User: The target is a RelE/ParE family toxin of a type II toxin-antitoxin system from an unclassified Symploca, possibly just one domain: MQFSLKYAPSFQASLDKLSKSQRFKKNLSDKKALQEKVKEILKEIVEDPFFLNSSVSSEPEPLPKKLKLPSSLEFRKIRFKIGKGESGQVRIVYLVNRDEYKVHLLFIFNHEQYEKRPPDDYIKVLIQDTLEEE

The starting binder is a nanobody, numbered sequentially along its chain: DVQLVESGGGLVQPGGSLRLSCAASESGFSDYFMAWYRQGPGEQRELVAVITSRNRQIYADSVKGRFTISRDNAKNMVYLLMSNLRPEDTAVYYCNRFPDEPWGQGTQVTVSS

Here is the predicted structure of the unmutated complex.
Amino acid sequence: MQFSLKYAPSFQASLDKLSKSQRFKKNLSDKKALQEKVKEILKEIVEDPFFLNSSVSSEPEPLPKKLKLPSSLEFRKIRFKIGKGESGQVRIVYLVNRDEYKVHLLFIFNHEQYEKRPPDDYIKVLIQDTLEEE
Amino acid sequence: DVQLVESGGGLVQPGGSLRLSCAASESGFSDYFMAWYRQGPGEQRELVAVITSRNRQIYADSVKGRFTISRDNAKNMVYLLMSNLRPEDTAVYYCNRFPDEPWGQGTQVTVSS
């Protein structure tokens, strides 16, 4: 069963910001590698958003405190690396809706921007904004 | 690099109103969440309001019902309409992309008796 892929505006904005960051703007080889790796992940995620039989690292991501989701929704994080150094460590956070067969891409960042992830109050707003699109 | 310019602050009496403006100079503005923060004397900076890319508004409890955040994506502008101002609203107000830390000088709002 193939999932439909939804891009939160925050994903587009965060990918643009990452691509234009000091880490990638002067390193065109790594910038291209980033773009190609994201394309690979997006092709695979619609076939299997859990990456159960994949070399791609994906795992459940803890929810912000006091945020509850229906059991059909799962918050997840993908990790991959581009080039050398911690600033090449890139992460994607996303939601999987098992009932509607939807994947919501939420945010992409590197370890230099956030040690673990964006602040919880941002993640809460982002998830709420995504779910209340109706 | 992102440039954000806050303006519209000033001196106002309790119960008065002000409208703050934030001009952004970047492409893709409509895709960003935008926020207003404030920092009062001797206090830590606090989040005041957020407007999402889908125009959802979220407010701190202390300003809910009194402040209104809005945006004009065609002009790359964010606004904060502050009504029924109180002395405790006295602060330097900053805007930035949410959740980024504010970088600008901000705009001073003083609500004096």
């Amino acid at each position: 069963m193939q999932f439909s892929l939804k891009y939160a505006p925050s994903f587009q904005a965060s990918l643009d910001k990452l691509s234009k960051s000091q880490r990638f703007k002067k390193n065109l080889s790594d910038k291209k590698a980033l773009q190609e790796k994201v394309k690979e992940i997006l092709k695979e995620i619609v076939e299997d958003p859990f990456f159960l039989n994949s070399s791609v690292s994906s795992e459940p991501e803890p929810l912000p405190k006091k945020l509850k989701l229906p059991s059909s929704l799962e918050f997840r994080k993908i990790r991959f690396k581009i080039g050398k150094g911690e600033s090449g460590q890139v992460r994607i956070v996303y939601l999987v809706n098992r009932d509607e067969y939807k994947v919501h891409l939420l945010f992409i960042f590197n370890h230099e921007q956030y040690e673990k992830r964006p602040p919880d109050d941002y993640i809460k707003v982002l998830i709420q904004d995504t779910l209340e699109e109706e | 690099d992102v440039q954000l310019v806050e303006s519209g602050g000033g001196l106002v009496q309790p119960g008065g109103s002000l409208r703050l403006s934030c001009a952004a100079s970047e492409s893709g503005f409509s895709d960003y969440f935008m926020a207003w923060y404030r920092q009062g004397p001797g206090e830590q900076r606090e989040l005041v309001a957020v407007i999402t890319s889908r125009n959802r508004q979220i407010y701190a409890d202390s300003v809910k019902g009194r402040f209104t955040i809005s945006r004009d994506n065609a002009k790359n502008m964010v606004y904060l309409l502050m009504s029924n101002l109180r002395p405790e609203d006295t602060a330097v107000y900053y805007c930035n992309r949410f959740p980024d830390e504010p970088w600008g000088q901000g705009t001073q709002v003083t609500v004096s008796s």

How does it sit?

Reply: All structures and outcomes here are computed, not measured. The nanobody lies across two target helices. Its CDR1 meets Pro9 and Ala13 on the first, while Phe33 and CDR2 cover the second, where the binder's Arg54 and Arg56 pair with acidic residues. CDR3 reaches the target's Tyr122 and Lys17.

User: In CDR3, Phe98 rests against the target's Asp121, Tyr122 and Val125. How does F98Y change binding?

Reply: It boosts predicted binding, so this variant becomes the parent sequence. Tyr98 keeps the aromatic ring and adds a hydroxyl, but touches only the target's Tyr122. These contacts don't explain the gain.

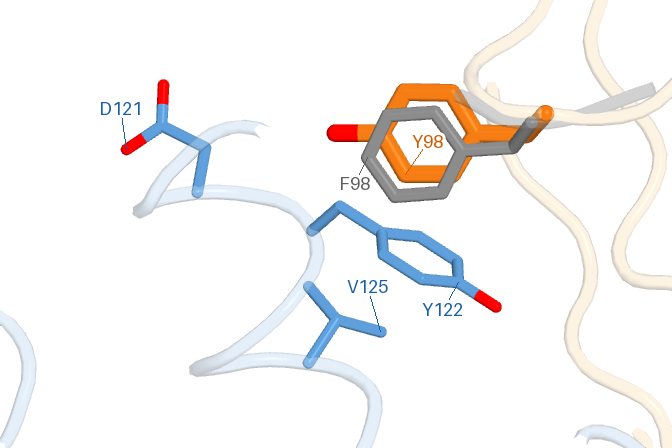
F98Y beside the target's Asp121, Tyr122 and Val125, with the old side chain gray, the new one orange and target residues blue. Dashes in these pictures mark polar contacts in a single prediction; only those that persist from model to model count as bonds in the text.

User: Arg56 in CDR2 forms a salt bridge with the target's Asp129, touches Glu132 and hydrogen-bonds to its backbone. Does R56S raise binding?

Reply: It doesn't; predicted binding falls sharply, and no reliable pose emerges. Serine lacks arginine's reach and charge, which this parent sequence may depend on.

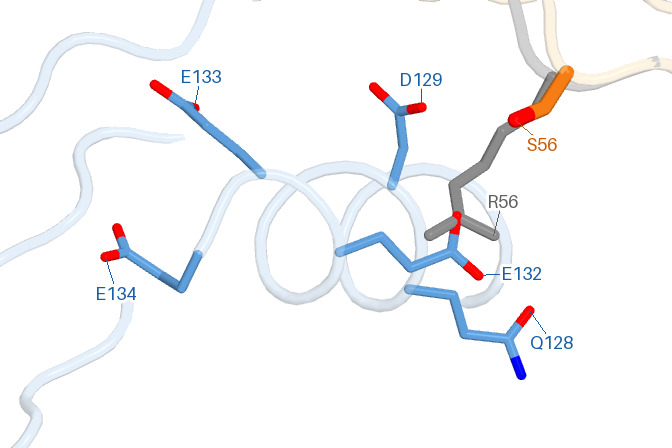
R56S near the target's Asp129 and Glu132.

User: Arg54, also in CDR2, lies against the target's Asp129, alongside Arg56's salt bridge. Does R54L+R56S outperform the parent sequence?

Reply: No, it is predicted to underperform badly, with no dependable placement. Both positive charges facing the acidic patch are gone, but R56S alone already does similar damage, so leucine's share is unclear.

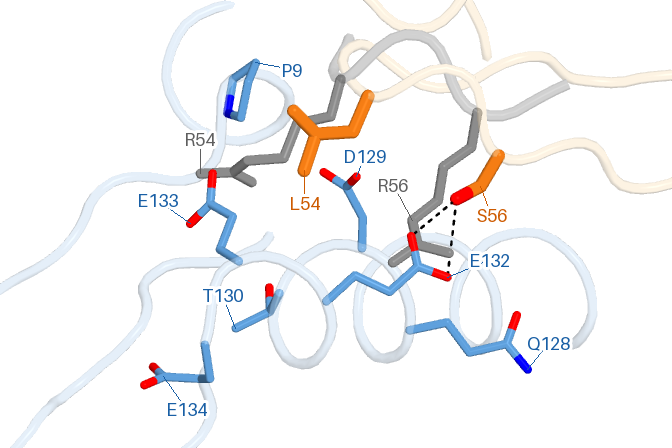
R54L+R56S near the target's Pro9, Asp129, Glu132 and Glu133.

User: Tyr32 in CDR1 touches the target's Ala13, and Asp100 in CDR3 forms a salt bridge with its Lys17. Would Y32F+D100N bind weaker or stronger?

Reply: Much weaker, most likely; the model cannot settle on a pose. Neutral asparagine cannot sustain the salt bridge, a plausible cause, though Tyr32 loses its hydroxyl at the same time.

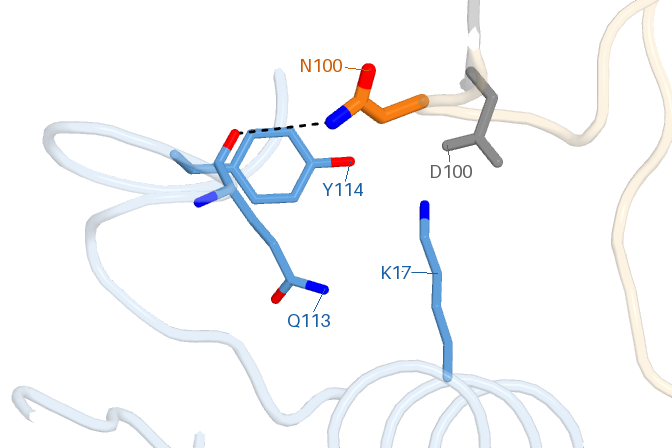
D100N near the target's Lys17, Gln113 and Tyr114.

User: With Tyr32 on the target's Ala13 and Arg56 engaging its Asp129 and Glu132, what does Y32W+R56K do to binding?

Reply: It leaves predicted binding about as is, and the parent sequence stays. Trp32 only grazes Ala13, Lys56 forms a salt bridge with Glu132, and the binder's Asp1 gains one with the target's Lys25. The new charge pairs may offset the contacts lost.

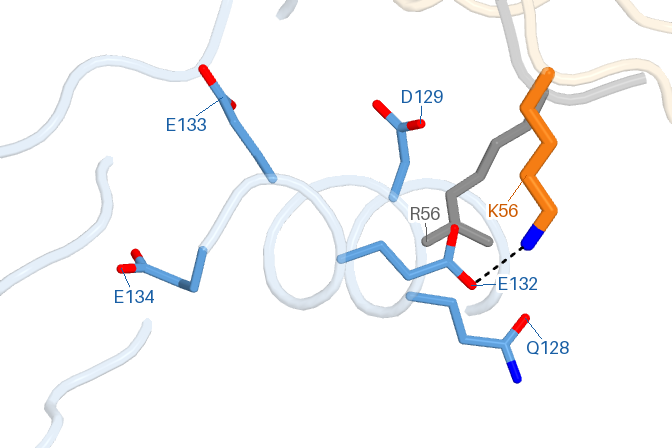
R56K near the target's Asp129 and Glu132.

User: Asp31 in CDR1 touches the target's Pro9, and Arg56 still holds its Asp129 and Glu132. Does D31L+R56S raise binding?

Reply: It does in the prediction, and both edits carry forward. Leu31 spreads over the target's Pro9, Gln12 and Ala13, while Ser56 hydrogen-bonds to Glu132. Since R56S alone does so poorly, D31L makes the difference. A hydrophobic side chain probably suits the proline and alanine better than aspartate, anchoring the binder enough to spare Arg56.

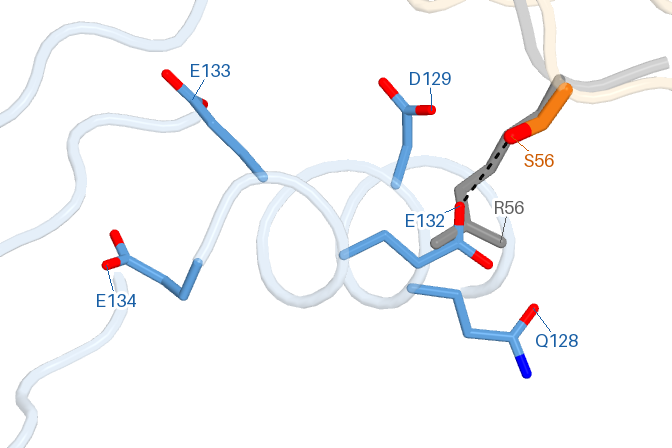
R56S near the target's Gln128, Asp129 and Glu132.

User: Arg54 now lies against the target's Asp129 and Glu133. Does R54L alone outperform the parent sequence?

Reply: No, it is predicted to underperform. Leu54 touches the same two residues, which suggests that filling the space is not enough and these carboxylates prefer a positive neighbor.

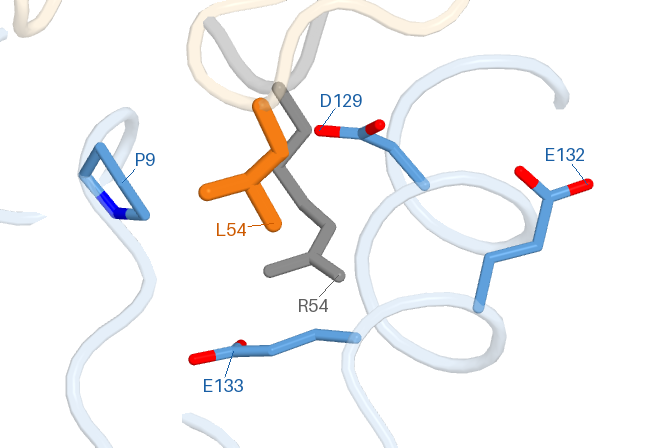
R54L beside the target's Asp129 and Glu133.

User: Thr52 in CDR2 sits against the target's Asp129 and hydrogen-bonds to it. Would T52S bind weaker or stronger?

Reply: Far weaker, by the prediction, with no trustworthy pose. Serine keeps the hydroxyl and drops only a methyl group. That methyl may steady the loop in this parent sequence, but the contacts offer no clear explanation.

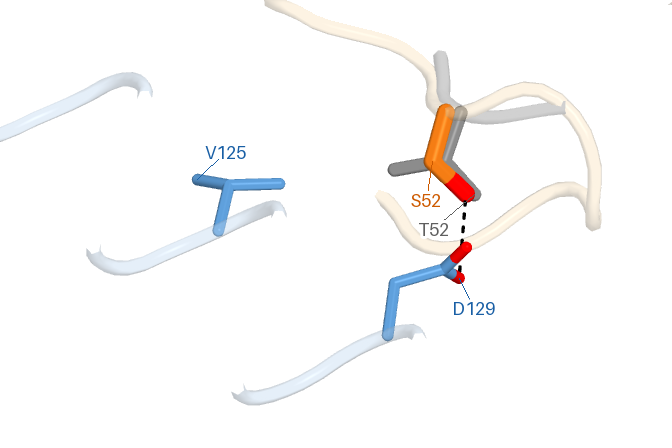
T52S near the target's Val125 and Asp129.

User: Gly28 in CDR1 and Gln57 in CDR2 have no steady target contact, while Phe33 in CDR1 covers the target's Tyr122, Val125, Leu126 and Asp129. How does G28D+F33V+Q57T change binding?

Reply: It boosts predicted binding, and all three edits enter the parent sequence. Val33 touches only the target's Tyr122, Thr57 makes a backbone hydrogen bond with its Gln128, and Asp28 lands near the like-charged Asp16. The binder's Thr52, Ser56 and Ile58 gain contacts with the target's Val125, Asp129 and Lys124 respectively, while Tyr98 loses a hydrogen bond to the Tyr122 backbone. Removing the bulky ring may let CDR2 settle closer, but no single edit can be credited.

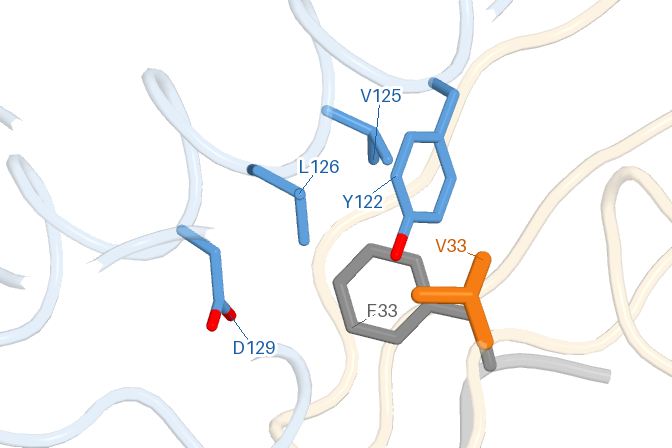
F33V beside the target's Tyr122, Val125, Leu126 and Asp129.

User: Asp100 still pairs with the target's Lys17. Does D100T raise binding?

Reply: It doesn't; it greatly lowers predicted binding and leaves the pose uncertain. This edit stands alone and agrees with the variant containing D100N, so the negative charge facing Lys17 probably matters.

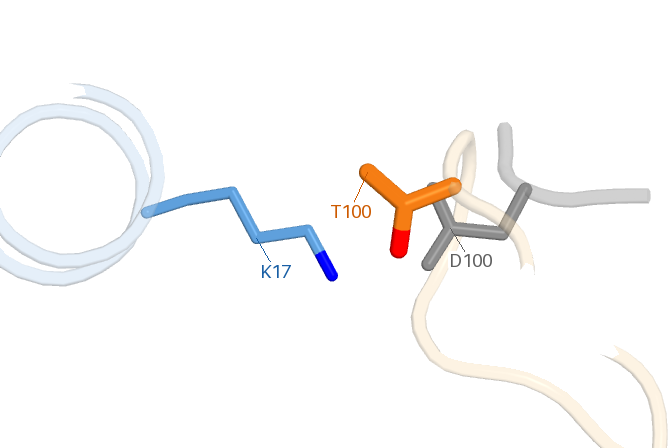
D100T near the target's Lys17.

User: Arg54 now touches the target's Pro9, Asp129 and Glu133, with a salt bridge to Asp129. Does R54L outperform this parent sequence?

Reply: No, it underperforms by a wide predicted margin. Leu54 retains only a contact with Asp129. The penalty is larger than before, plausibly because there is now a salt bridge to lose.

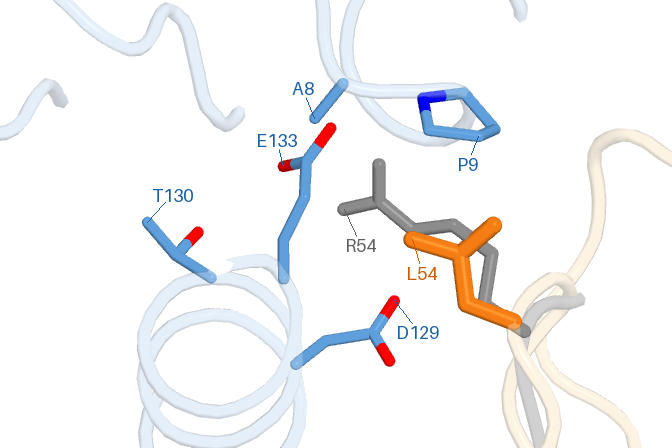
R54L near the target's Pro9, Asp129 and Glu133.

User: Ser56 touches the target's Asp129 and hydrogen-bonds to both it and Glu132. Would S56Y bind weaker or stronger?

Reply: Probably neither; the predictions are roughly equal, so Ser56 stays. Tyr56 hydrogen-bonds to the target's Gln128 and lies along Gln128, Asp129 and Glu132, and the binder's Leu31 picks up Gln12. However, the binder's Thr52, Ile58 and Pro99 lose touch with Val125, Lys124 and Tyr114 respectively. Gains and losses appear to cancel.

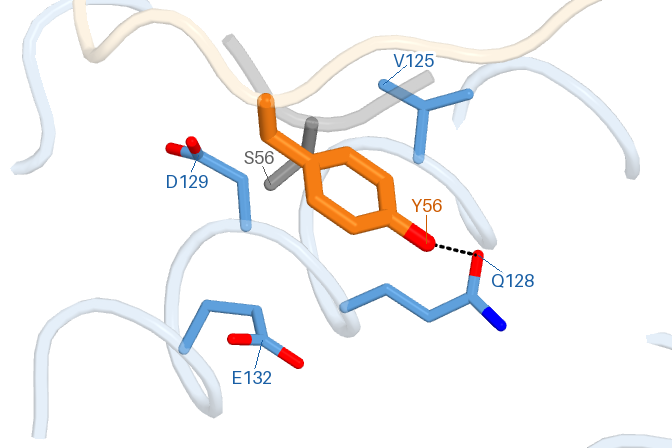
S56Y beside the target's Gln128, Asp129 and Glu132.

User: Leu31 covers the target's Pro9 and Ala13, Arg54 pairs with its Asp129, and Ser56 bonds to Asp129 and Glu132. What does L31V+R54W+S56Y do to binding?

Reply: It severely erodes predicted binding, and no convincing pose remains. S56Y alone is tolerated, which points toward the other edits or the combination. Losing Arg54's charge fits the R54L results, though the shorter Val31 or crowding between the two new rings could contribute.

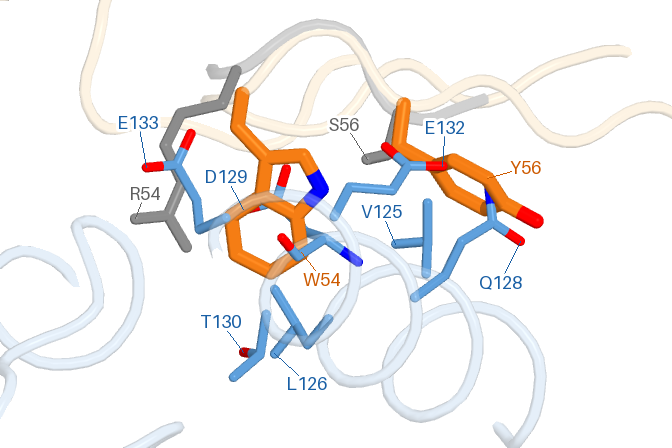
R54W+S56Y laid onto the parent sequence's pose, near the target's Gln128, Asp129, Glu132 and Glu133.

User: Thr52 now touches the target's Val125 and Asp129, still hydrogen-bonding to the latter. Does T52I raise binding?

Reply: It doesn't; predicted binding drops steeply, and the binder finds no clear placement. Isoleucine has no hydroxyl to offer Asp129, and its extra bulk may crowd the helix.

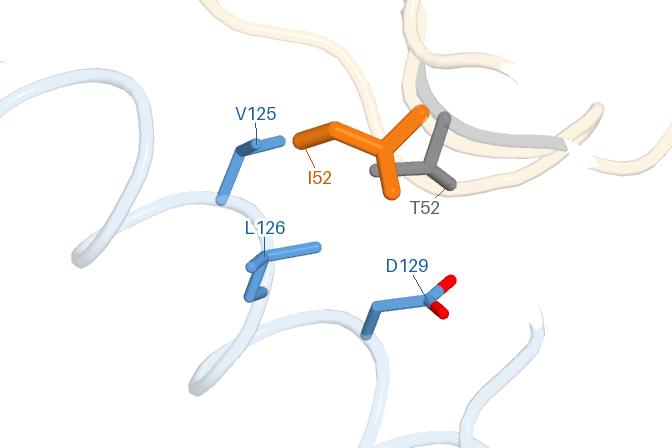
T52I laid onto the parent sequence's pose, near the target's Val125, Leu126 and Asp129.

User: Pro99 in CDR3 nestles among the target's Tyr114, Pro119 and Tyr122. Does P99K outperform the parent sequence?

Reply: No, it is predicted to do far worse, without a reliable pose. Proline probably both stiffens the loop and fits these rings, whereas flexible lysine brings a positive charge near the target's Lys17.

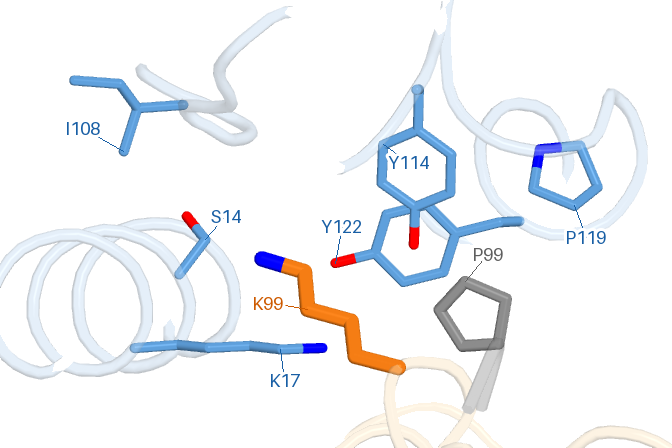
P99K laid onto the parent sequence's pose, near the target's Lys17, Tyr114, Pro119 and Tyr122.

User: With Thr52 against the target's Val125 and bonded to its Asp129, would T52S bind weaker or stronger than this parent sequence?

Reply: Stronger, the prediction says, and the edit is kept. Ser52 preserves the Val125 contact and the Asp129 hydrogen bond. The binder's Val33 and Ser56 now also reach Val125, and Tyr98 meets the target's Pro119. Meanwhile Arg54 gives up its Asp129 salt bridge and Glu133 contact, and Ser56 packs less against Asp129. The same edit does badly before G28D+F33V+Q57T, so its effect depends on the background. Perhaps dropping the methyl allows a closer fit only once Phe33 is gone.

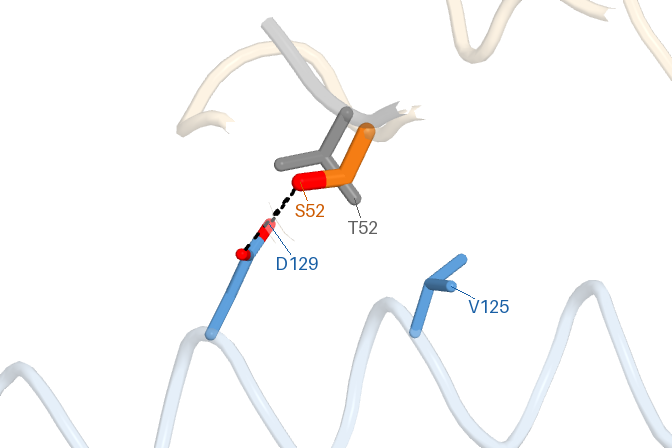
T52S beside the target's Val125 and Asp129.

User: Which design comes out best, and what does this target want?

Reply: The best carries G28D+L31's parent edit D31L, together with F33V+T52S+R56S+Q57T+F98Y, and is predicted to bind far better than the start: DVQLVESGGGLVQPGGSLRLSCAASESDFSLYVMAWYRQGPGEQRELVAVISSRNSTIYADSVKGRFTISRDNAKNMVYLLMSNLRPEDTAVYYCNRYPDEPWGQGTQVTVSS

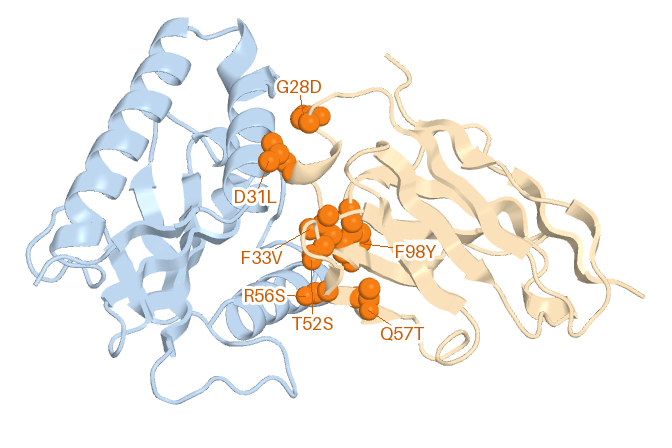
The final complex, with the target pale blue, the binder pale orange and side chains that differ from the start as orange spheres.

The predictions favor a binder that grips both helices. On the first, they favor hydrophobic Leu31 against the target's Pro9, with aromatic Tyr32 on Ala13, and a negative charge at binder position 100 for Lys17. On the second, the binder's Val33, Val50 and Ile58 gather around Val125, while Tyr98 and rigid Pro99 cover Tyr122 and Pro119.

The target's acidic patch favors a small hydroxyl side chain at binder position 52 for Asp129, and arginine at 54, which pairs with Glu133 in the final model. Position 56 is more forgiving, accepting serine or tyrosine once Leu31 is present.

The predictions argue against neutralizing Asp100, making positions 52 or 54 hydrophobic, or putting lysine at 99. Serine at 52 or 56 is favored only in the right surroundings, so an edit that fails in one parent sequence can merit another look in the next.